The site on this target, a transcriptional regulator from Xanthomonadales, posed a mixed chemical problem. A short glycine loop between helices offered little but backbone, while beside it lay positively charged arginines and a nonpolar patch. The binder, an antibody Fv, had to accommodate them together. All structures and outcomes described here were computed, and none was measured.

Target sequence: MTNKDSLKKAISLAGGQRRLAAALGIKQPSISEWLKRGQVPVERVARVTQITGMTREELRPDIFGLGEPMDRKRGKAA

Starting design: VH: EVQLVESGGGLVQPGGSLRLSCAASGYLDDDDRLNWVRQAPGKGLEWVGMISLYDLNTRYNQKFKDRFTISVDKSKNTLYLQMNSLRAEDTAVYYCARETLTESGQLNVYWGQGTLVTVSS VL: DIQMTQSPSSLSASVGDRVTITCRASKTVTFFLAWYQQKPGKAPKLLIYSTSKLQSGVPSRFSGSGSGTDFTLTISSLQPEDFATYYCQQSSFTTSTFGQGTKVEIK

Predicted starting complex, target first:
Amino acid sequence: MTNKDSLKKAISLAGGQRRLAAALGIKQPSISEWLKRGQVPVERVARVTQITGMTREELRPDIFGLGEPMDRKRGKAA
Amino acid sequence: EVQLVESGGGLVQPGGSLRLSCAASGYLDDDDRLNWVRQAPGKGLEWVGMISLYDLNTRYNQKFKDRFTISVDKSKNTLYLQMNSLRAEDTAVYYCARETLTESGQLNVYWGQGTLVTVSS
Amino acid sequence: DIQMTQSPSSLSASVGDRVTITCRASKTVTFFLAWYQQKPGKAPKLLIYSTSKLQSGVPSRFSGSGSGTDFTLTISSLQPEDFATYYCQQSSFTTSTFGQGTKVEIK
């Protein structure tokens, strides 16, 4: 699932761009801007997961990737 | 302005089926949600389910999902509730309710007058 | 599904009283909480949406508050027209649940 597909799923779950914006407490043009970029901004992912039930891995697989074990990411920090 | 008129209620025997209609006058926005809500005599409100006009997805109270089906005919501006395998406890007034949002995020909810379904031998 | 429990189930009050009705969810309400008023023989009327936002045309004596699992409707000075049954409703993107109702009766 691409970042844009995940954003479209979030919009669909909310029942529209206006409804997603209202649930997030933001204005609808912000959602249109997200669609232009093809992604949910990383700083909004936590709130979108809370209201949609989508995981952060679903919303931004490029950042939170299901194919990467957590140990690999944490092994860098160790 | 949208007005909602439910119809199709009546007396039906246990095990029977009934289809309720909710005719909407006026324009339905793609962001609208259309709901069915019921109220048994002397009892509280119970959400049955809804359809989102954005993607036509339906959602149900788990209690009803095997017996009740919600659909919409956009060409007729009409919401439907198909009820199967009816039981005495399904006796209620059935309301349709339209949830719409303004551009500023203000919620408006419009209700029909309700239609009575009586399930009795 | 989220269960919504209202307290009290009924109450008796006099005109001018401050009335408080609470609603407790079995899980955190993550999207939408509304309050409705219903009079006998009539469809419900929306009072409060998004926890605390007053619907257009609703008197300012009505207010809503709360977060997480605990929500409150307050009527600051009860009026004769406020004797009715009140319902909370949570909505998520997938389900919706009403509380069982609170009947407010004249003392």

Numbering runs sequentially along each chain, not by an antibody scheme. Binder residues are marked VH or VL, and unmarked residues belong to the target. Each round applied swaps to the parent, the best design so far.

## Round 1: VH 31, 99, 101 and VL 30

The swaps were VH Asp31His + VH Glu99Asp + VH Leu101Pro + VL Thr30Gln. The original VH residues clustered around Gly16, Arg18 and Arg19, while the VL threonine grazed Gln50 and Ile51. The variant scored level with the parent.

The histidine added hydrogen bonds to Gln17 and Arg18, and the glutamine engaged Arg47 and Gln50. The aspartate kept a salt bridge with Arg19, but proline lost a backbone hydrogen bond to Arg18. Gains and losses may have cancelled.

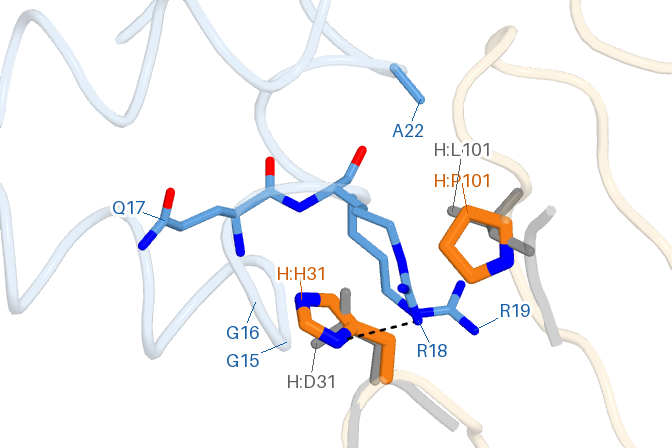
VH Asp31His and VH Leu101Pro near Gln17, Arg18 and Arg19, with old side chains gray, new ones orange and target residues blue. These views use one predicted model apiece and draw its polar contacts as dashes; the description keeps to bonds found in a majority of the models.

## Round 2: VH 55

VH Asp55Pro replaced a CDR-H2 residue that hydrogen-bonded to Ser12. It ranked far lower than the parent, and no reliable pose emerged. Proline lacks a polar side chain and restricts the backbone, so it may have both broken that bond and distorted the loop.

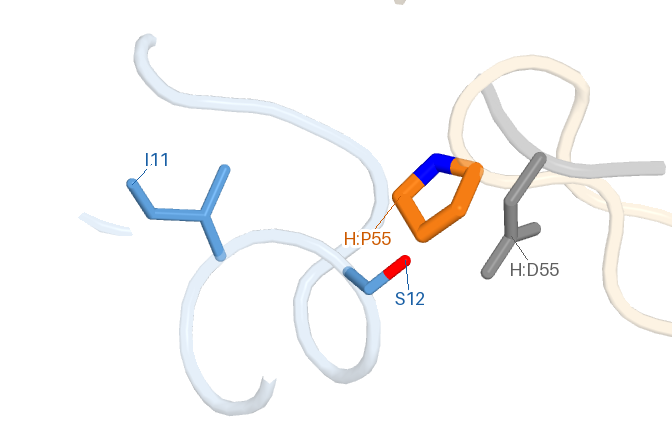
VH Asp55Pro, laid onto the parent's pose beside Ile11 and Ser12.

## Round 3: VH 54

VH Tyr54Ser removed a CDR-H2 ring that lay across Ile11, Ser12, Gly15 and Gly16. The design scored below the parent and could not be placed with confidence. Glycines leave backbone exposed for a flat ring to rest on, and serine was probably too small to cover it.

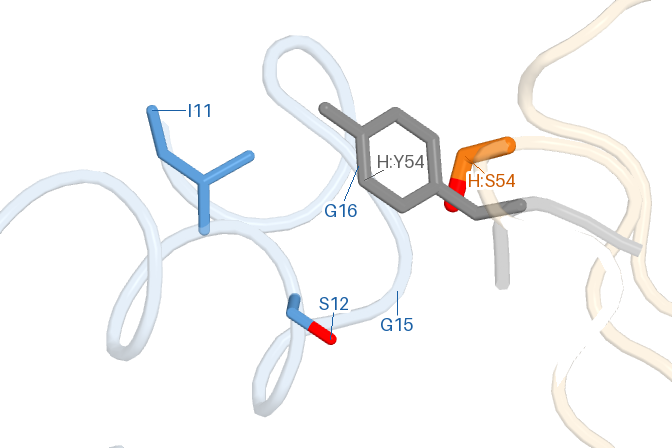
VH Tyr54Ser with Ile11, Ser12, Gly15 and Gly16.

## Round 4: VH 31, 54, 102 and VL 93

This round combined VH Asp31Leu + VH Tyr54Gln + VH Thr102Lys + VL Phe93Met. The aspartate had contacted Gly16 and the arginines, the tyrosine covered the glycine loop, the threonine brushed Arg18, and the phenylalanine lay against Leu13, Ala14, Ala23 and Ile51.

The result ranked far lower, with its pose unresolved. Losing aromatic packing or making the surface facing the arginines more positive could have hurt, but no swap could be singled out.

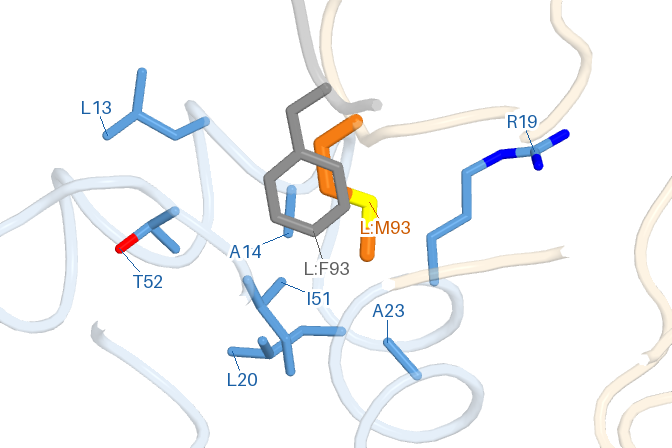
VL Phe93Met among Leu13, Ala14, Ala23 and Ile51.

## Round 5: VH 31, 54, 55 and 59

VH Asp31Met + VH Tyr54Glu + VH Asp55Gly + VH Arg59Tyr altered contacts stretching from Ile11 to Arg19, although VH Arg59 had no regular partner. The variant scored far below the parent and gave no dependable pose. Losing the tyrosine ring plausibly contributed, given round 3, but the effects were not separable.

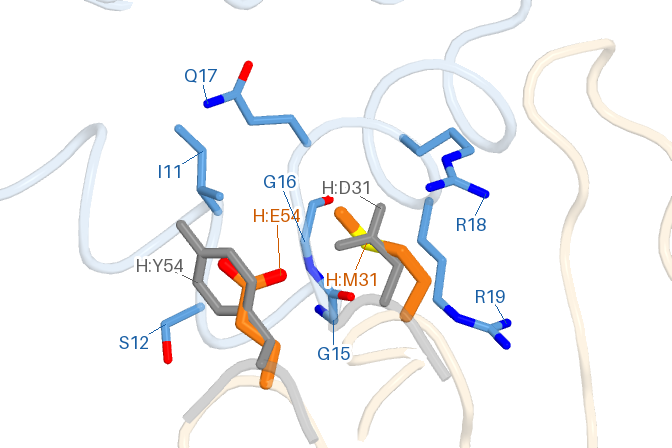
VH Asp31Met and VH Tyr54Glu near Ser12, Gly15, Gly16 and Arg18.

## Round 6: VH 33

VH Arg33Trp removed a CDR-H1 positive charge that pressed against the likewise positive Arg19. The ranking hardly moved. Tryptophan lay against Gly15 and Arg19 and hydrogen-bonded to the Gly15 backbone. Other VH residues gained bonds to target backbone, but VL Phe93 lost contact with Leu13, Ala14 and Ala23, perhaps offsetting those gains.

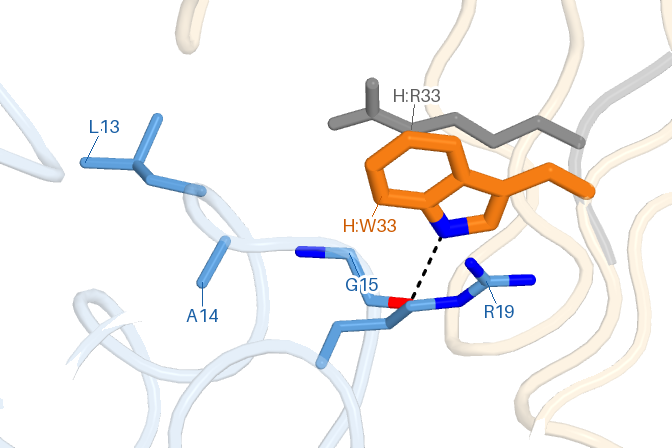
VH Arg33Trp with Leu13, Ala14, Gly15 and Arg19.

## Round 7: VH 30

VH Asp30Leu changed a CDR-H1 residue that only skimmed Gly15. It scored about even with the parent. Leucine stayed just as peripheral, suggesting that charge mattered little here.

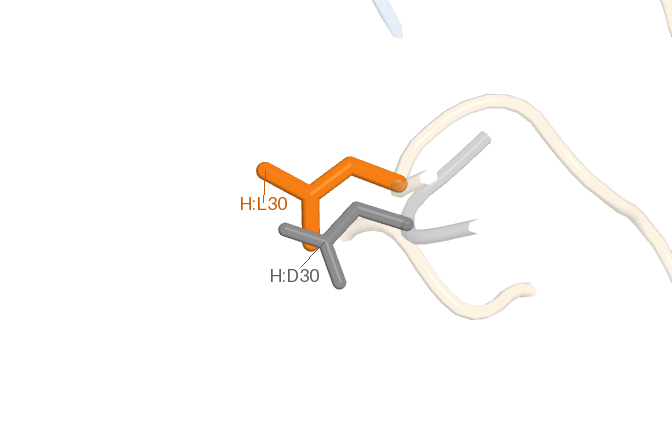
VH Asp30Leu, with no target residue near enough to draw.

## Round 8: VH 100

VH Thr100Trp enlarged a CDR-H3 residue at the fringe of Arg19. The variant ranked alongside the parent. Even the large ring scarcely reached Arg19, so the extra bulk apparently supplied no useful packing.

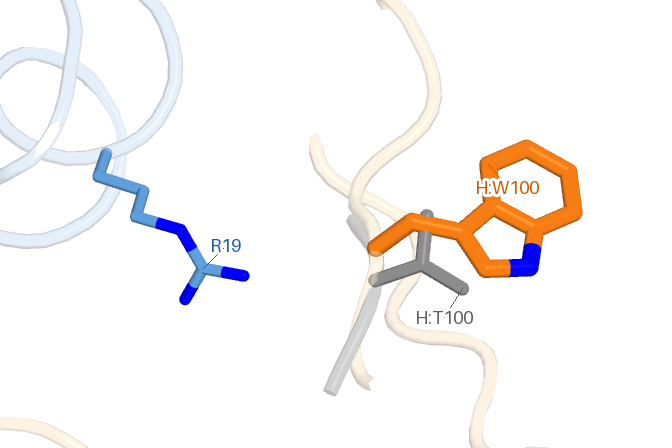
VH Thr100Trp near Arg19.

## Round 9: VH 31

VH Asp31Glu lengthened a CDR-H1 acid that rested against Gly16 and Arg18 and made a backbone hydrogen bond to Arg19. It scored far above the starting design and became the parent.

Glutamate kept those contacts, added a salt bridge with Arg18, and hydrogen-bonded to the backbone of Gln17, Arg18 and Arg19. Those residues begin a helix, where unpaired backbone NH groups welcome a negative charge. The extra methylene probably let the carboxylate reach and cap them. Elsewhere, VH Arg33 gained a bond to the Ala14 backbone and VH Glu103 packed against Arg18.

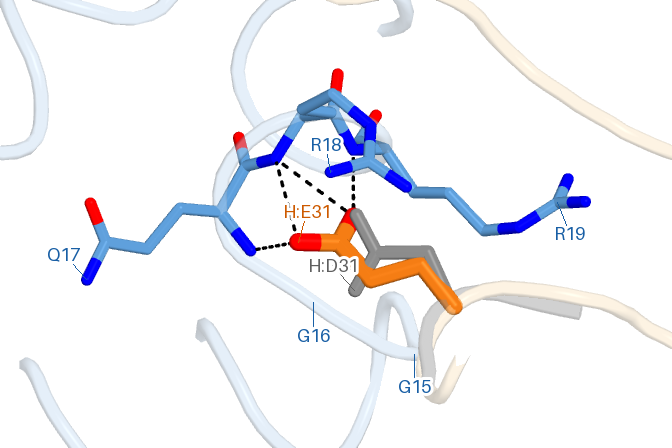
VH Asp31Glu beside Gly16, Gln17, Arg18 and Arg19.

## Round 10: VH 99

VH Glu99Asp shortened the CDR-H3 acid that held Arg19 through a salt bridge and a backbone hydrogen bond. The ranking was essentially unchanged. Both interactions survived, perhaps because the flexible arginine could meet either length.

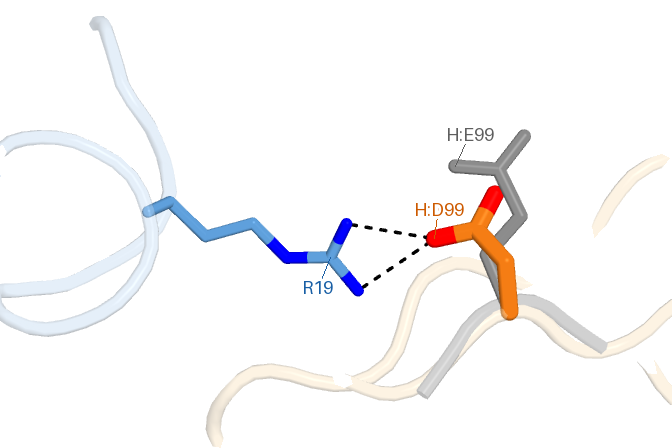
VH Glu99Asp with Arg19.

## Round 11: VL 31

VL Phe31Ile replaced a CDR-L1 ring that rested on Ala23. The design ranked higher and was carried forward. Isoleucine touched Ile51 as well as Ala23, although VH Arg33 lost its bond to Ala14. The branched side chain may have fitted this nonpolar patch more closely than a flat ring.

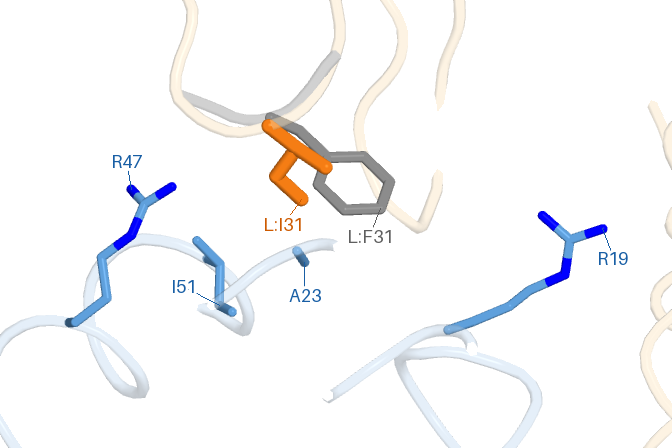
VL Phe31Ile near Ala23 and Ile51.

## Round 12: VH 54

VH Tyr54Lys exchanged the ring covering Ile11, Ser12 and the glycine loop for a flexible, charged chain. It scored far below the parent, leaving the pose uncertain. As with serine, the missing flat surface was a likely cause, and a positive charge near the start of a helix may have added to the cost.

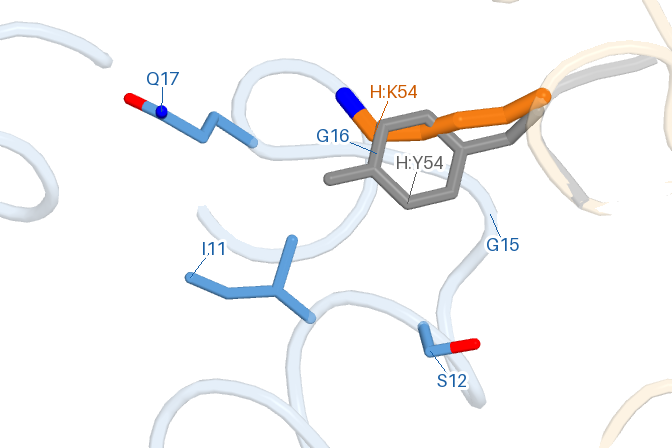
VH Tyr54Lys, laid onto the parent's pose near Ile11, Ser12, Gly15 and Gly16.

## Round 13: VH 55, 58, 99 and VL 30

Next came VH Asp55Asn + VH Thr58Pro + VH Glu99Asp + VL Thr30Val. In the parent, VH Asp55 bonded to Ser12, VH Thr58 had no consistent contact, VH Glu99 paired with Arg19, and VL Thr30 engaged Arg47 and Gln50. The combination ranked higher, and all four swaps passed into the new parent.

Asparagine bonded to the Ser12 backbone and aspartate kept hold of Arg19, while neither proline nor valine made lasting contact. These contacts did not explain the gain.

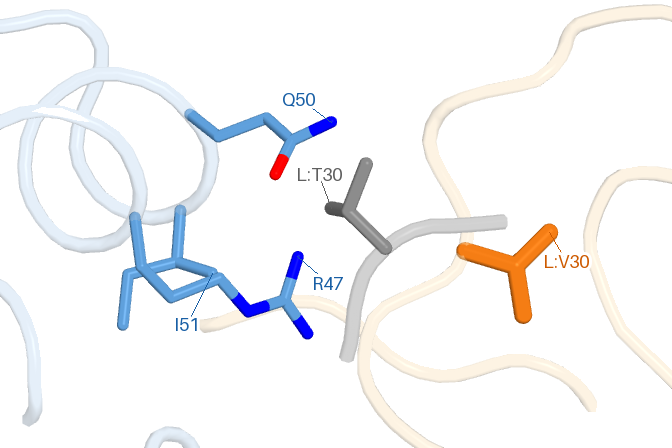
VL Thr30Val with Arg47, Gln50 and Ile51.

## Round 14: VL 93

VL Phe93Val shrank a CDR-L3 residue that spanned Leu13, Ala14, Ala23, Ile51 and Thr52. It scored on a par with the parent. Valine retained only Ala14 and Ile51, suggesting that modest nonpolar coverage was enough.

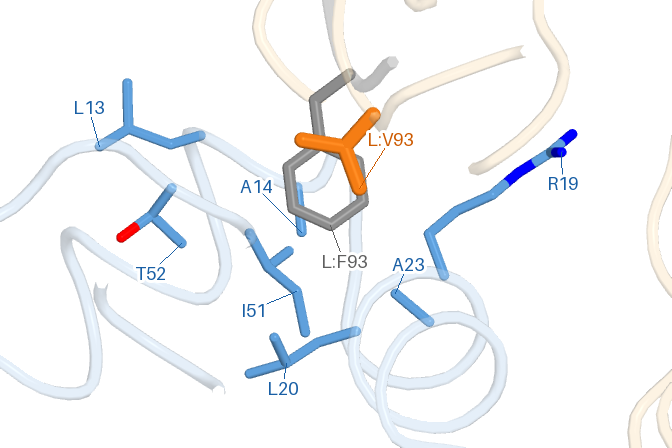
VL Phe93Val among Leu13, Ala14, Ala23, Ile51 and Thr52.

## Round 15: VH 99

VH Asp99Thr removed the charge paired with Arg19. The variant ranked about the same. Threonine kept the backbone interaction and replaced the salt bridge with a hydrogen bond, while VL Val30 picked up Gln50. A neutral polar partner apparently served as well as an acid.

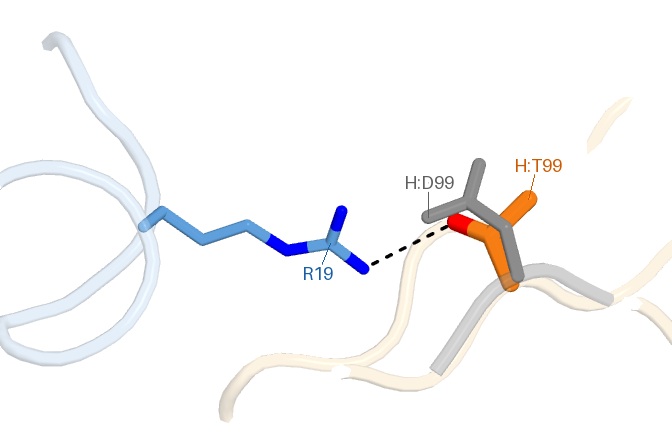
VH Asp99Thr beside Arg19.

## Round 16: VH 31, 33, 100 and 103

The swaps were VH Glu31Asp + VH Arg33Trp + VH Thr100Val + VH Glu103Arg. VH Glu31 had capped the helix, VH Arg33 and VH Thr100 bordered Arg19, and VH Glu103 leaned on Arg18. This design scored below the parent.

Aspartate kept the Arg18 salt bridge but lost the capping bonds, and the new arginine put like charge beside Arg18. Tryptophan met Gly15 and Arg19, while valine remained marginal. Losing the cap was a plausible cause, given round 9, though repulsion may have contributed.

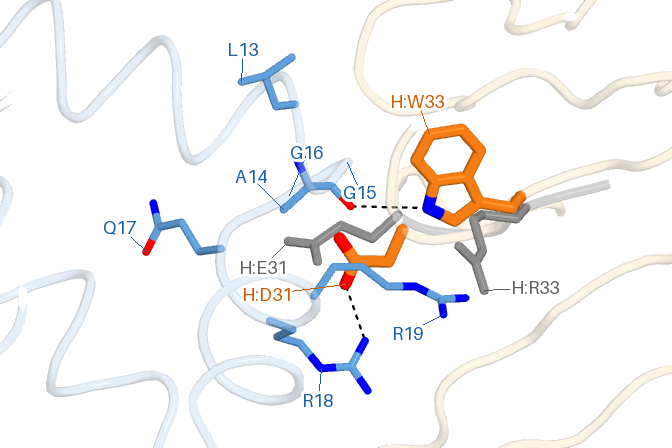
VH Glu31Asp and VH Arg33Trp near Gly15, Gln17, Arg18 and Arg19.

## Round 17: VH 103

VH Glu103Asn neutralized a CDR-H3 residue lying against Arg18. It ranked level with the parent, which was retained. Asparagine kept the packing and added a hydrogen bond to Arg18, so the charge seemed dispensable.

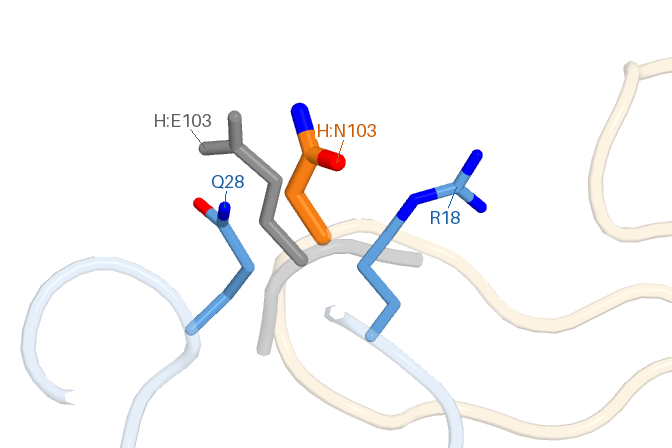
VH Glu103Asn with Arg18 and Gln28.

## What the predictions favored

The best design came from round 13 and ranked far higher than the start, with a confidently predicted interface. It carried VH Asp31Glu + VH Asp55Asn + VH Thr58Pro + VH Glu99Asp + VL Thr30Val + VL Phe31Ile.

Final design: VH: EVQLVESGGGLVQPGGSLRLSCAASGYLDDEDRLNWVRQAPGKGLEWVGMISLYNLNPRYNQKFKDRFTISVDKSKNTLYLQMNSLRAEDTAVYYCARDTLTESGQLNVYWGQGTLVTVSS VL: DIQMTQSPSSLSASVGDRVTITCRASKTVVIFLAWYQQKPGKAPKLLIYSTSKLQSGVPSRFSGSGSGTDFTLTISSLQPEDFATYYCQQSSFTTSTFGQGTKVEIK

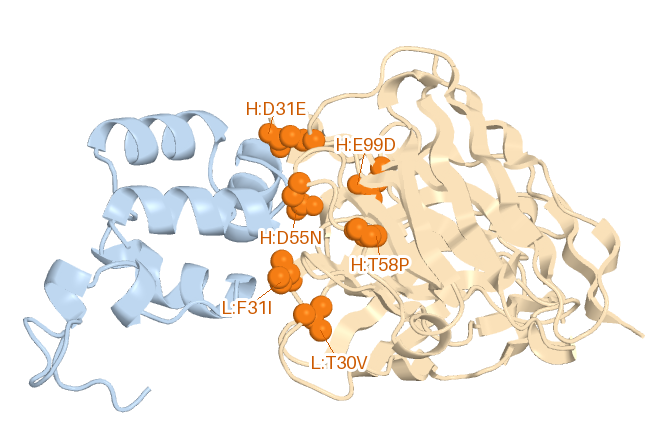
The final complex, with the target pale blue, the binder pale orange and side chains that differ from the start as orange spheres.

Above all, the predictions favored glutamate at VH 31, long enough to cap the helix and pair with Arg18, and tyrosine at VH 54 across the glycine loop. Around these, VH Asp29 formed a salt bridge with Arg18, VH Leu101 packed against the arginines, and aspartate or asparagine at VH 55 bonded to Ser12. VH 99 and VH 103 each accepted an acidic or a neutral polar side chain. On the nonpolar patch, isoleucine was preferred at VL 31, VL Phe32 covered Ala22 and Ala23, and either phenylalanine or valine served at VL 93.

The predictions argued against giving up the ring at VH 54 or placing proline at VH 55. Less certainly, since the evidence came from combined swaps, they also disfavored nonpolar residues at VH 31 and added positive charge near Arg18.